# Substitutions in a minibinder against a cytochrome c domain-containing protein

The target was a bacterial cytochrome c domain-containing protein.

Target sequence: MKKIVIFLGLSAALFANDAYVGTPAKILDKVGGKEIGQLFVGAKVKVLKDSGNFAEVEYNGFVPGEGNTAYARLGVLESDISVKNDKNFKKNGVQKDDYDNEWIKVSVKGVVDKKALKSNLDEVYKPGEELFKERCGACHALHGYDEFNVNVWPSVIKTMIGNAGLDETETQTLTRFLQSKAPIE

Starting binder sequence: QRMTAEEMLEAVMADPEEFLERVRRQAEESEDPRARRQAEQLIFQIRAYVGDRAAVRVLITRFLRDQ

Structure prediction before any mutation:
């Protein structure tokens, strides 16, 4: 008979291990070390070790063939991380998307400022929804979240940056929220 | 269509604005609203990822398969 204590311990560990990037964050090779990349708003990481003001994290994602940017899902250009050098990616296999493009499964380990991390996606997406209603509806007709497909939203938001007064964090937050609501097709 | 995914990719990487203007003009000459909408979406998507060959390839292969 399995003990209730063992089951409860596993559940607590699973919730403590995941975090989401709420503010763009540098990822370093070690505390006080060199920047190896930047994590974008909405990226999911595993917290390996919580150490004072920093967390050791592991990012896992997909690179479409080549390059320094990894994405959250196959076939979807939801940006999670940009690395300084493609050798900063540990390559963990290859997988094809529905259109026969090869994607490289990658991981990155490093340290990030804990202040950039949120415990759940709602803390990331809710500000994005508020930004959309406040900034995108005020000067234009308000569009539905599904008006554009997931890979179109980044370019739509880019054309709005100057008119909407978005800073970099707000741009990432809004874009990632809209991508979470948009149809893939 | 006449172009393969690789030919489209090379055209985009060689001169993205010339390629996108050609797509825009061809869509305007088409009386098919679906073709115009697809071309407009491709233009927006490619502009977000100009200079990123790998991302542009993802967008192009998707566009061609949906034709």
């Amino acid at each position: 008979m399995k003990k209730i204590v063992i089951f409860l311990g596993l559940s607590a560990a699973l919730f403590a291990n995941d975090a989401y990037v709420g503010t763009p964050a540098k990822i370093l090779d070690k505390v006080g070390g060199k920047e190896i990349g930047q994590l974008f708003v909405g990226a999911k990481v595993k917290v390996l070790k919580d150490s004072g003001n920093f967390a050791e994290v592991e990012y896992n994602g997909f690179v479409p063939g080549e390059g320094n940017t990894a994405y959250a899902r196959l076939g979807v250009l939801e940006s999670d991380i940009s690395v300084k050098n493609d050798k900063n990616f540990k390559k963990n296999g290859v997988q094809k998307d529905d259109y026969d493009n090869e994607w490289i499964k990658v991981s990155v380990k490093g340290v990030v400022d804990k202040k950039a991390l949120k415990s759940n996606l709602d803390e990331v997406y809710k500000p994005g929804e508020e930004l959309f209603k406040e900034r995108c509806g005020a000067c234009h007709a308000l569009h539905g979240y599904d008006e554009f497909n997931v890979n179109v939203w980044p370019s739509v938001i880019k054309t709005m940056i100057g008119n909407a007064g978005l800073d970099e964090t707000e741009t990432q937050t809004l874009t990632r929220f809209l991508q979470s609501k948009a149809p893939i097709e | 269509q006449r172009m393969t995914a690789e030919e489209m990719l090379e055209a985009v990487m060689a001169d993205p604005e010339e390629f996108l203007e050609r797509v825009r003009r061809q869509a305007e000459e088409s009386e098919d609203p679906r073709a115009r909408r697809q071309a407009e979406q491709l233009i927006f998507q490619i502009r977000a990822y100009v200079g990123d060959r790998a991302a542009v390839r993802v967008l192009i292969t998707r566009f061609l398969r949906d034709q």

All structures were computational models, and the binding outcomes drawn from them are predictions rather than measurements.

## Candidate 1: L59R

Binder residue L59, in helix 4, packed against L77 in a target loop. Against the target, L59R made for a worse predicted binder, and the starting design remained the parent sequence. The candidate could not be placed on the target with confidence, so its contacts were unknown. A charged guanidinium group was probably a poor replacement for a hydrocarbon side chain next to the target's leucine.

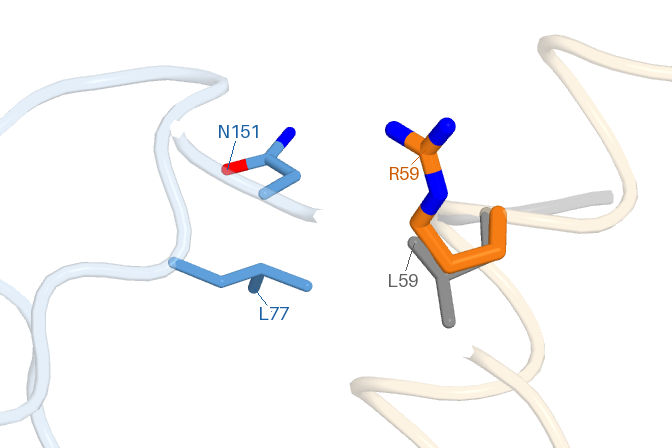
The L59R substitution near target L77 and N151, with the old side chain in gray, the new one in orange and target residues in blue. In every panel, a dashed line is a polar contact in that particular model; the discussion ignores those that don't recur across predictions.

## Candidate 2: A48Q

A48, in binder helix 3, lay against S155 in a target helix. The predicted effect of A48Q on binding was neutral, and it was not retained. The glutamine kept the S155 contact and reached target K158, while binder Q45 gained a hydrogen bond to the backbone of target N151. The site apparently had room for a longer polar side chain but offered little in return.

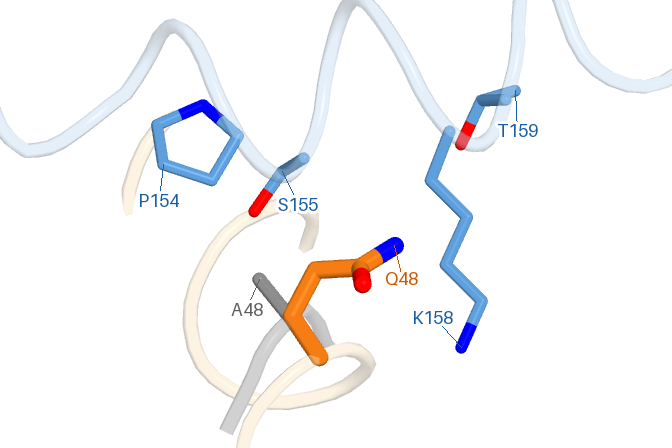
A48Q beside target P154, S155, K158 and T159.

## Candidate 3: L59V

This substitution shortened the binder leucine that rested on target L77. With L59V, binding held steady in the model, and the parent sequence was kept. The valine only grazed L77. Its tolerance, unlike that of arginine, suggested that nonpolar character mattered more here than reach.

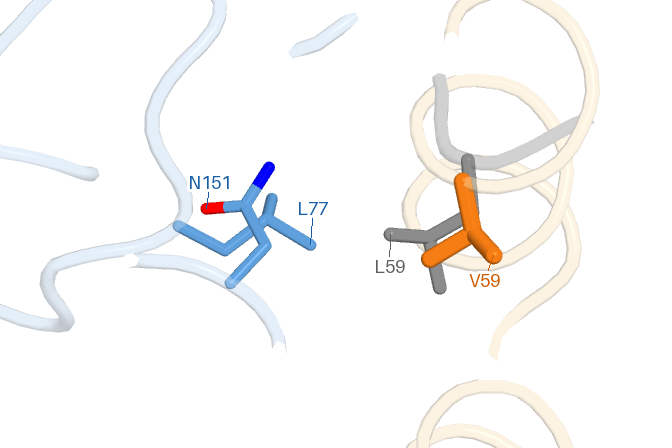
L59V with target L77 and N151.

## Candidate 4: V58A

V58, in binder helix 4, contacted both L77 and the strand residue W103 of the target. V58A made for a weaker predicted binder and was discarded. Modeling gave no reliable arrangement of the complex. Alanine lacks the branching methyl groups of valine and probably could not cover these hydrophobic side chains.

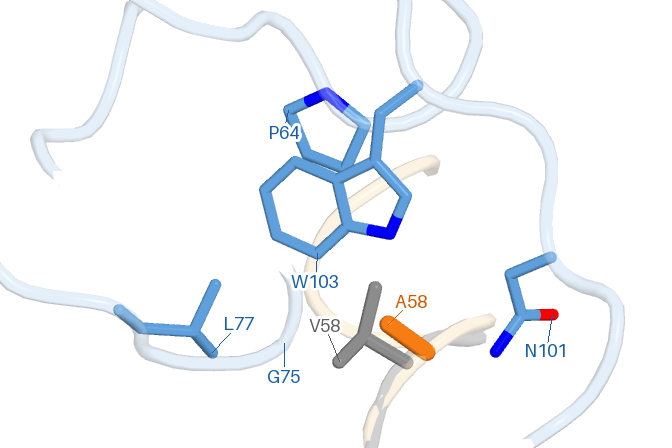
V58A among target P64, G75, L77, N101 and W103.

## Candidate 5: R57S

R57, also in binder helix 4, made only marginal contact with target N101. The computed effect of R57S was unfavorable for binding, and the parent sequence stood. The binding mode became uncertain, which the loss of so light a contact did not readily explain.

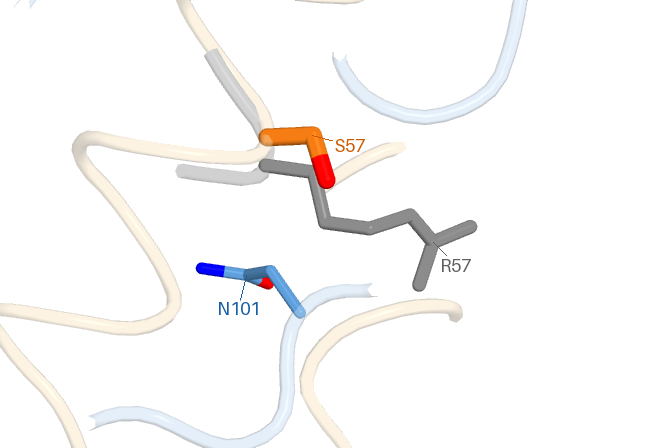
R57S near target N101.

## Candidate 6: R57H

The same binder arginine, at the fringe of target N101, was replaced with histidine. With R57H, modeled binding stayed about level, and the substitution was not adopted. Histidine brushed N101 much as arginine had. Since histidine is mostly uncharged at neutral pH, the position may have needed a side chain larger than serine more than it needed a positive charge.

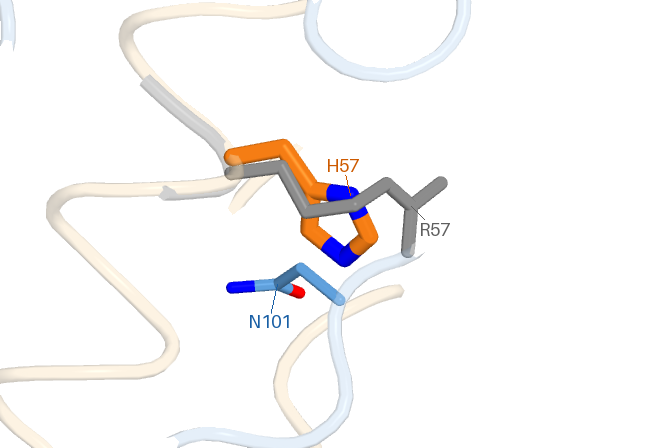
R57H near target N101.

## Candidate 7: L59I

The binder leucine packed on target L77 was exchanged for its isomer. L59I made for a better predicted binder and became the parent sequence. Isoleucine preserved the L77 contact, and binder F44 in helix 3 gained side-chain packing against target S155. Branching at the β-carbon, without the loss of volume that came with valine, may have seated the binder's helices more favorably.

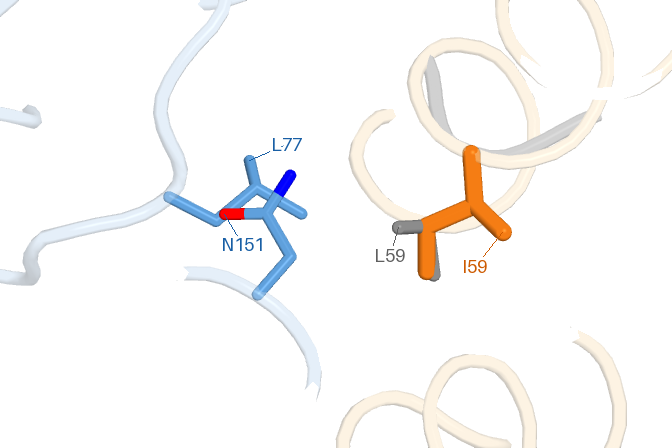
L59I with target L77 and N151.

## Candidate 8: A55V

A55, one helical turn from binder position 59, also lay against target L77. The predicted effect of A55V was strongly favorable for binding, and it was carried forward with L59I.

Valine kept the L77 contact, and the interface of binder helix 3 rearranged. Q41 gained packing on target F148, and F44 gave up its packing and backbone hydrogen bond with target S155 to lie against target M160. Q45 exchanged packing on target N151 for a hydrogen bond to that residue's backbone. The larger nonpolar side chain probably filled space beside target L77 and Y71 that alanine had left open, shifting how the whole binder sat.

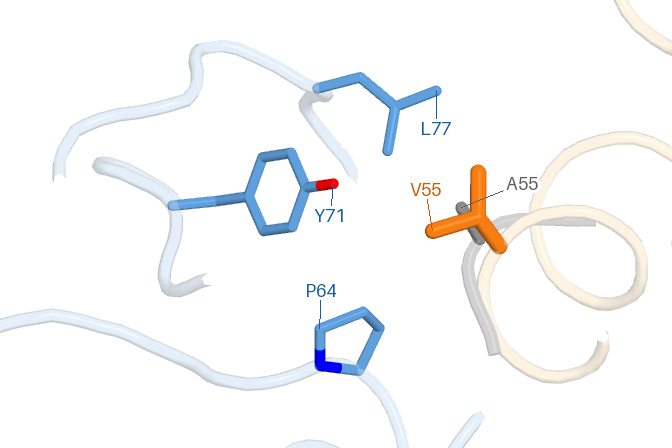
A55V among target P64, Y71 and L77.

## Candidate 9: Y49F

Y49, in binder helix 3, packed against target L77. With Y49F, binding dropped in the model, so tyrosine was retained. The phenylalanine lay against target P154 and S155 instead of L77, and binder Q45 lost its hydrogen bond to the N151 backbone. The tyrosine hydroxyl may have helped orient the ring toward L77. It had bonded to that residue's backbone in the starting design, although this bond was not evident in the parent sequence.

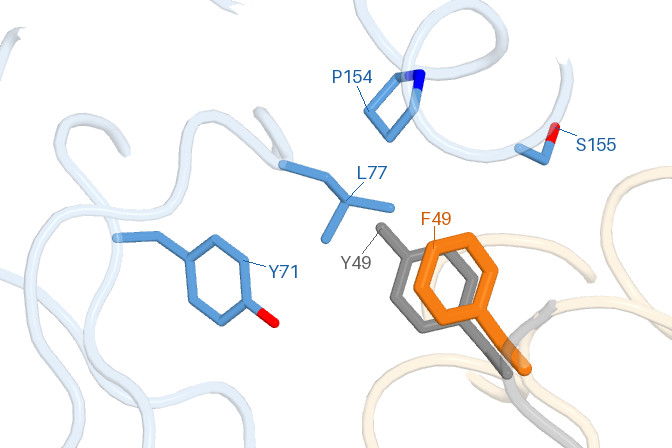
Y49F with target Y71, L77, P154 and S155.

## Candidate 10: V58A

V58A was tested again, now in a parent sequence containing V55 and I59, where binder V58 packed on target W103. It made for a much worse predicted binder and was rejected. The alanine lost W103 and made only faint contact with target N101, and the bond from binder Q45 to the target backbone disappeared. The extra bulk at position 55 evidently could not compensate for lost packing on the tryptophan.

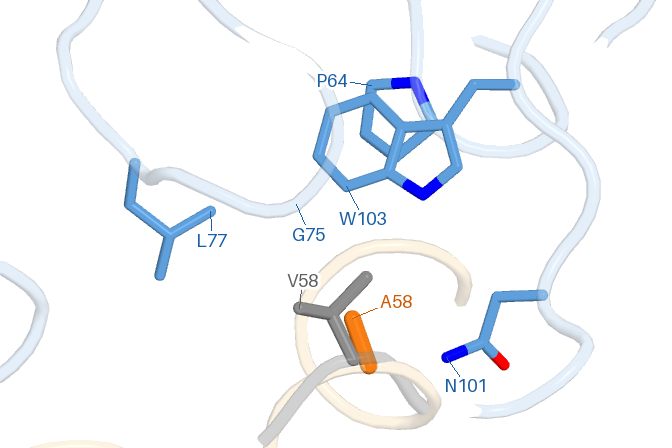
V58A among target P64, G75, L77, N101 and W103.

## Candidate 11: A54K

A54, in binder helix 4, sat in light contact with target P64 and E66. The computed effect of A54K was unfavorable for binding, and the parent sequence was unchanged.

The lysine packed against E66 without forming a salt bridge. Binder R57 gained a hydrogen bond to target N101, V58 packed on the same residue, and R62 formed a salt bridge with target E185, but Q45 lost its bond to the N151 backbone. A long side chain here may have disturbed the seating of the binder enough to outweigh the added contacts.

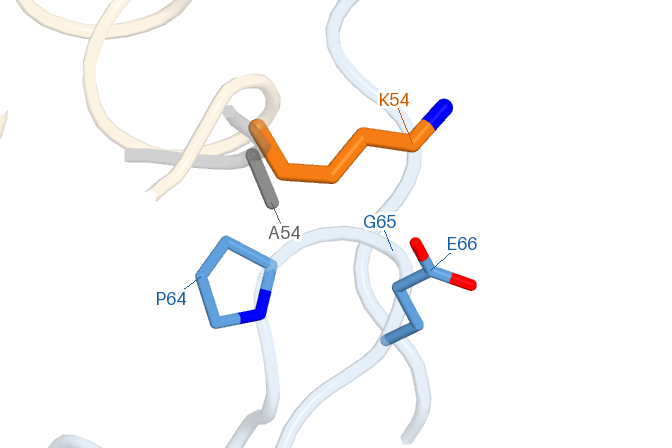
A54K beside target P64, G65 and E66.

## Candidate 12: I59V

In the parent sequence, binder I59 only skimmed target L77. With I59V, predicted binding was essentially unchanged, and isoleucine was kept. Valine made similarly light contact, while binder F44 lost its packing on target M160. Neither that contact nor the extra carbon of isoleucine seemed to contribute much once V55 was present.

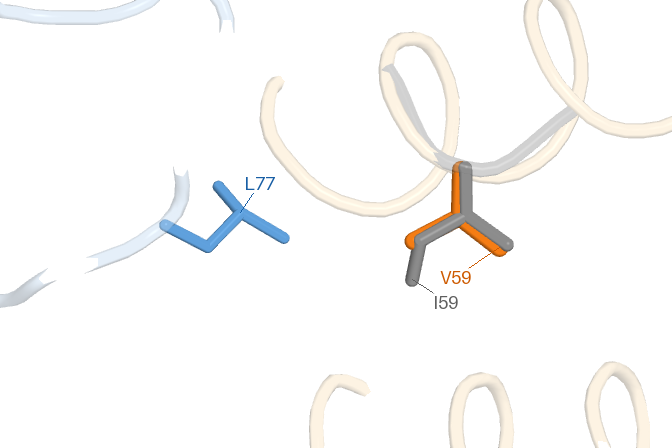
I59V next to target L77.

## Candidate 13: Q41R

Q41, in binder helix 3, packed against target F148 and V152. Q41R made for a poorer predicted binder and was set aside. The arginine kept F148 and donated a hydrogen bond to the backbone of target E147, but it no longer contacted V152. The new bond probably did not repay the lost nonpolar packing.

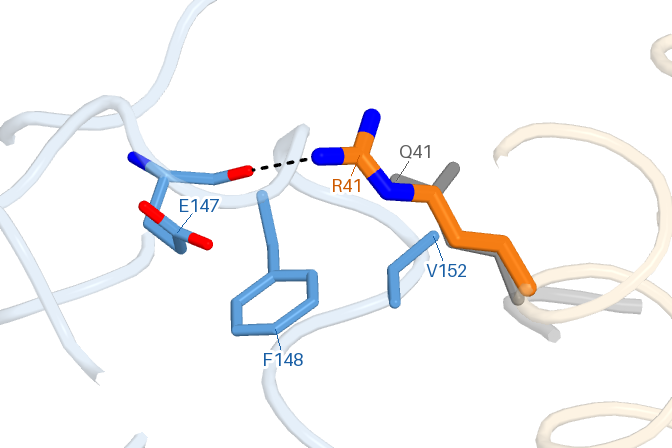
Q41R with target E147, F148 and V152.

## Candidate 14: A54G

This substitution removed the binder methyl group that lay at the edge of target P64 and E66. The predicted effect of A54G was favorable for binding, and it joined A55V and L59I in the parent sequence.

Glycine retained only a slight contact with P64. Further along helix 4, R57 formed a hydrogen bond to target N101, V58 packed on N101, and T61 packed on target Y99. Removing the side chain may have let the helix settle closer to the target, offsetting the usual cost of glycine in a helix. The R57 and V58 contacts had also appeared with lysine, so they alone did not explain the result.

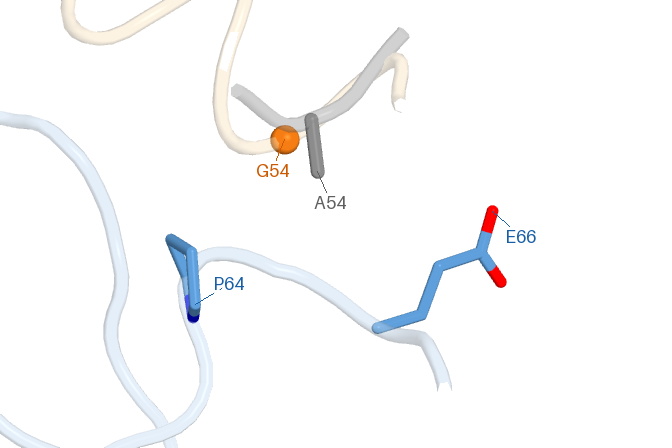
A54G beside target P64 and E66.

## Candidate 15: I59V

I59V was repeated in the parent sequence containing G54, where binder I59 was still in marginal contact with target L77. Binding held steady in the model, and the substitution was not taken up. Valine made the same faint contact and the rest of the interface was preserved, again suggesting that either β-branched residue sufficed.

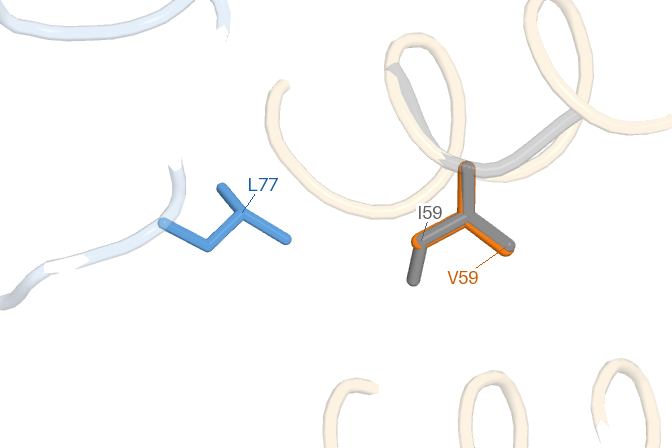
I59V next to target L77.

## Candidate 16: V58Q

Binder V58 now packed against target N101 and W103. V58Q made for a far worse predicted binder, and the parent sequence was kept.

The glutamine packed on target P64, N101 and W103 and hydrogen-bonded to the latter two, while binder R53 gained contact with target E66. However, binder R37, R57 and R62 lost their hydrogen bonds to the target's E147 backbone, N101 and Y99, respectively. The longer amide was probably costly to bury and displaced its neighbors. Together with the alanine results, this pointed to a closely fitted hydrophobic site.

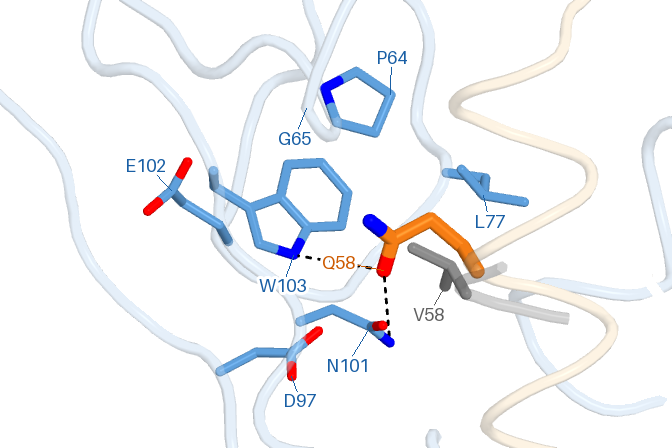
V58Q among target P64, L77, D97, N101 and W103.

## Final design: A54G, A55V and L59I

The best design was candidate 14. Its modeled interface was confident, and it was predicted to bind far better than the starting design.

Final binder sequence: QRMTAEEMLEAVMADPEEFLERVRRQAEESEDPRARRQAEQLIFQIRAYVGDRGVVRVIITRFLRDQ

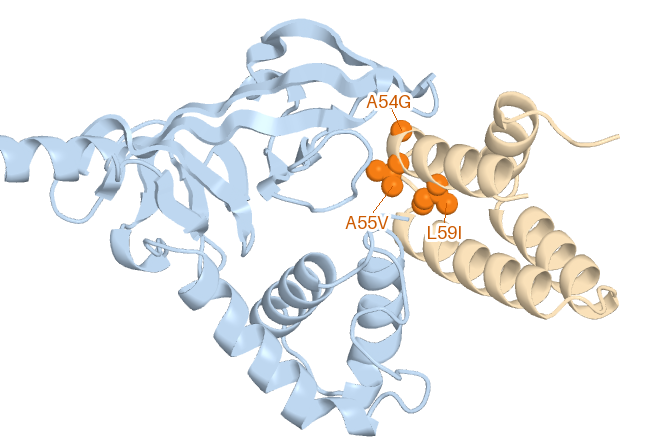
The final complex, with the target in pale blue, the binder in pale orange and the positions of A54G, A55V and L59I marked by orange spheres.

## Features favored by the predictions

The predictions favored compact hydrophobic side chains on binder helix 4. Valine at position 55, against target Y71 and L77, gave the largest predicted gain. Valine at position 58, against target N101 and W103, was far preferable to both the smaller alanine and the polar glutamine. Position 59 suited isoleucine or valine, and position 54 did best with no side chain.

Polar residues surrounded this core. Binder R57 and T61 hydrogen-bonded to target N101, R62 to Y99 and the I184 backbone, and R57 and R65 to the backbones of D100 and D98, respectively. Of these binder positions, only 57 was varied, and it accepted histidine but not serine.

On binder helix 3, the predictions favored Q41 against target F148 and V152, and tyrosine over phenylalanine at position 49, against target L77. Position 48 accepted alanine or glutamine. R37 and Q45 bonded to the target backbone at E147 and N151 but were not substituted.

The models argued against long, positively charged side chains at binder positions 41, 54 and 59. They also gave no reason to pursue additional hydrogen bonds at the expense of close nonpolar packing on target L77, W103 and V152.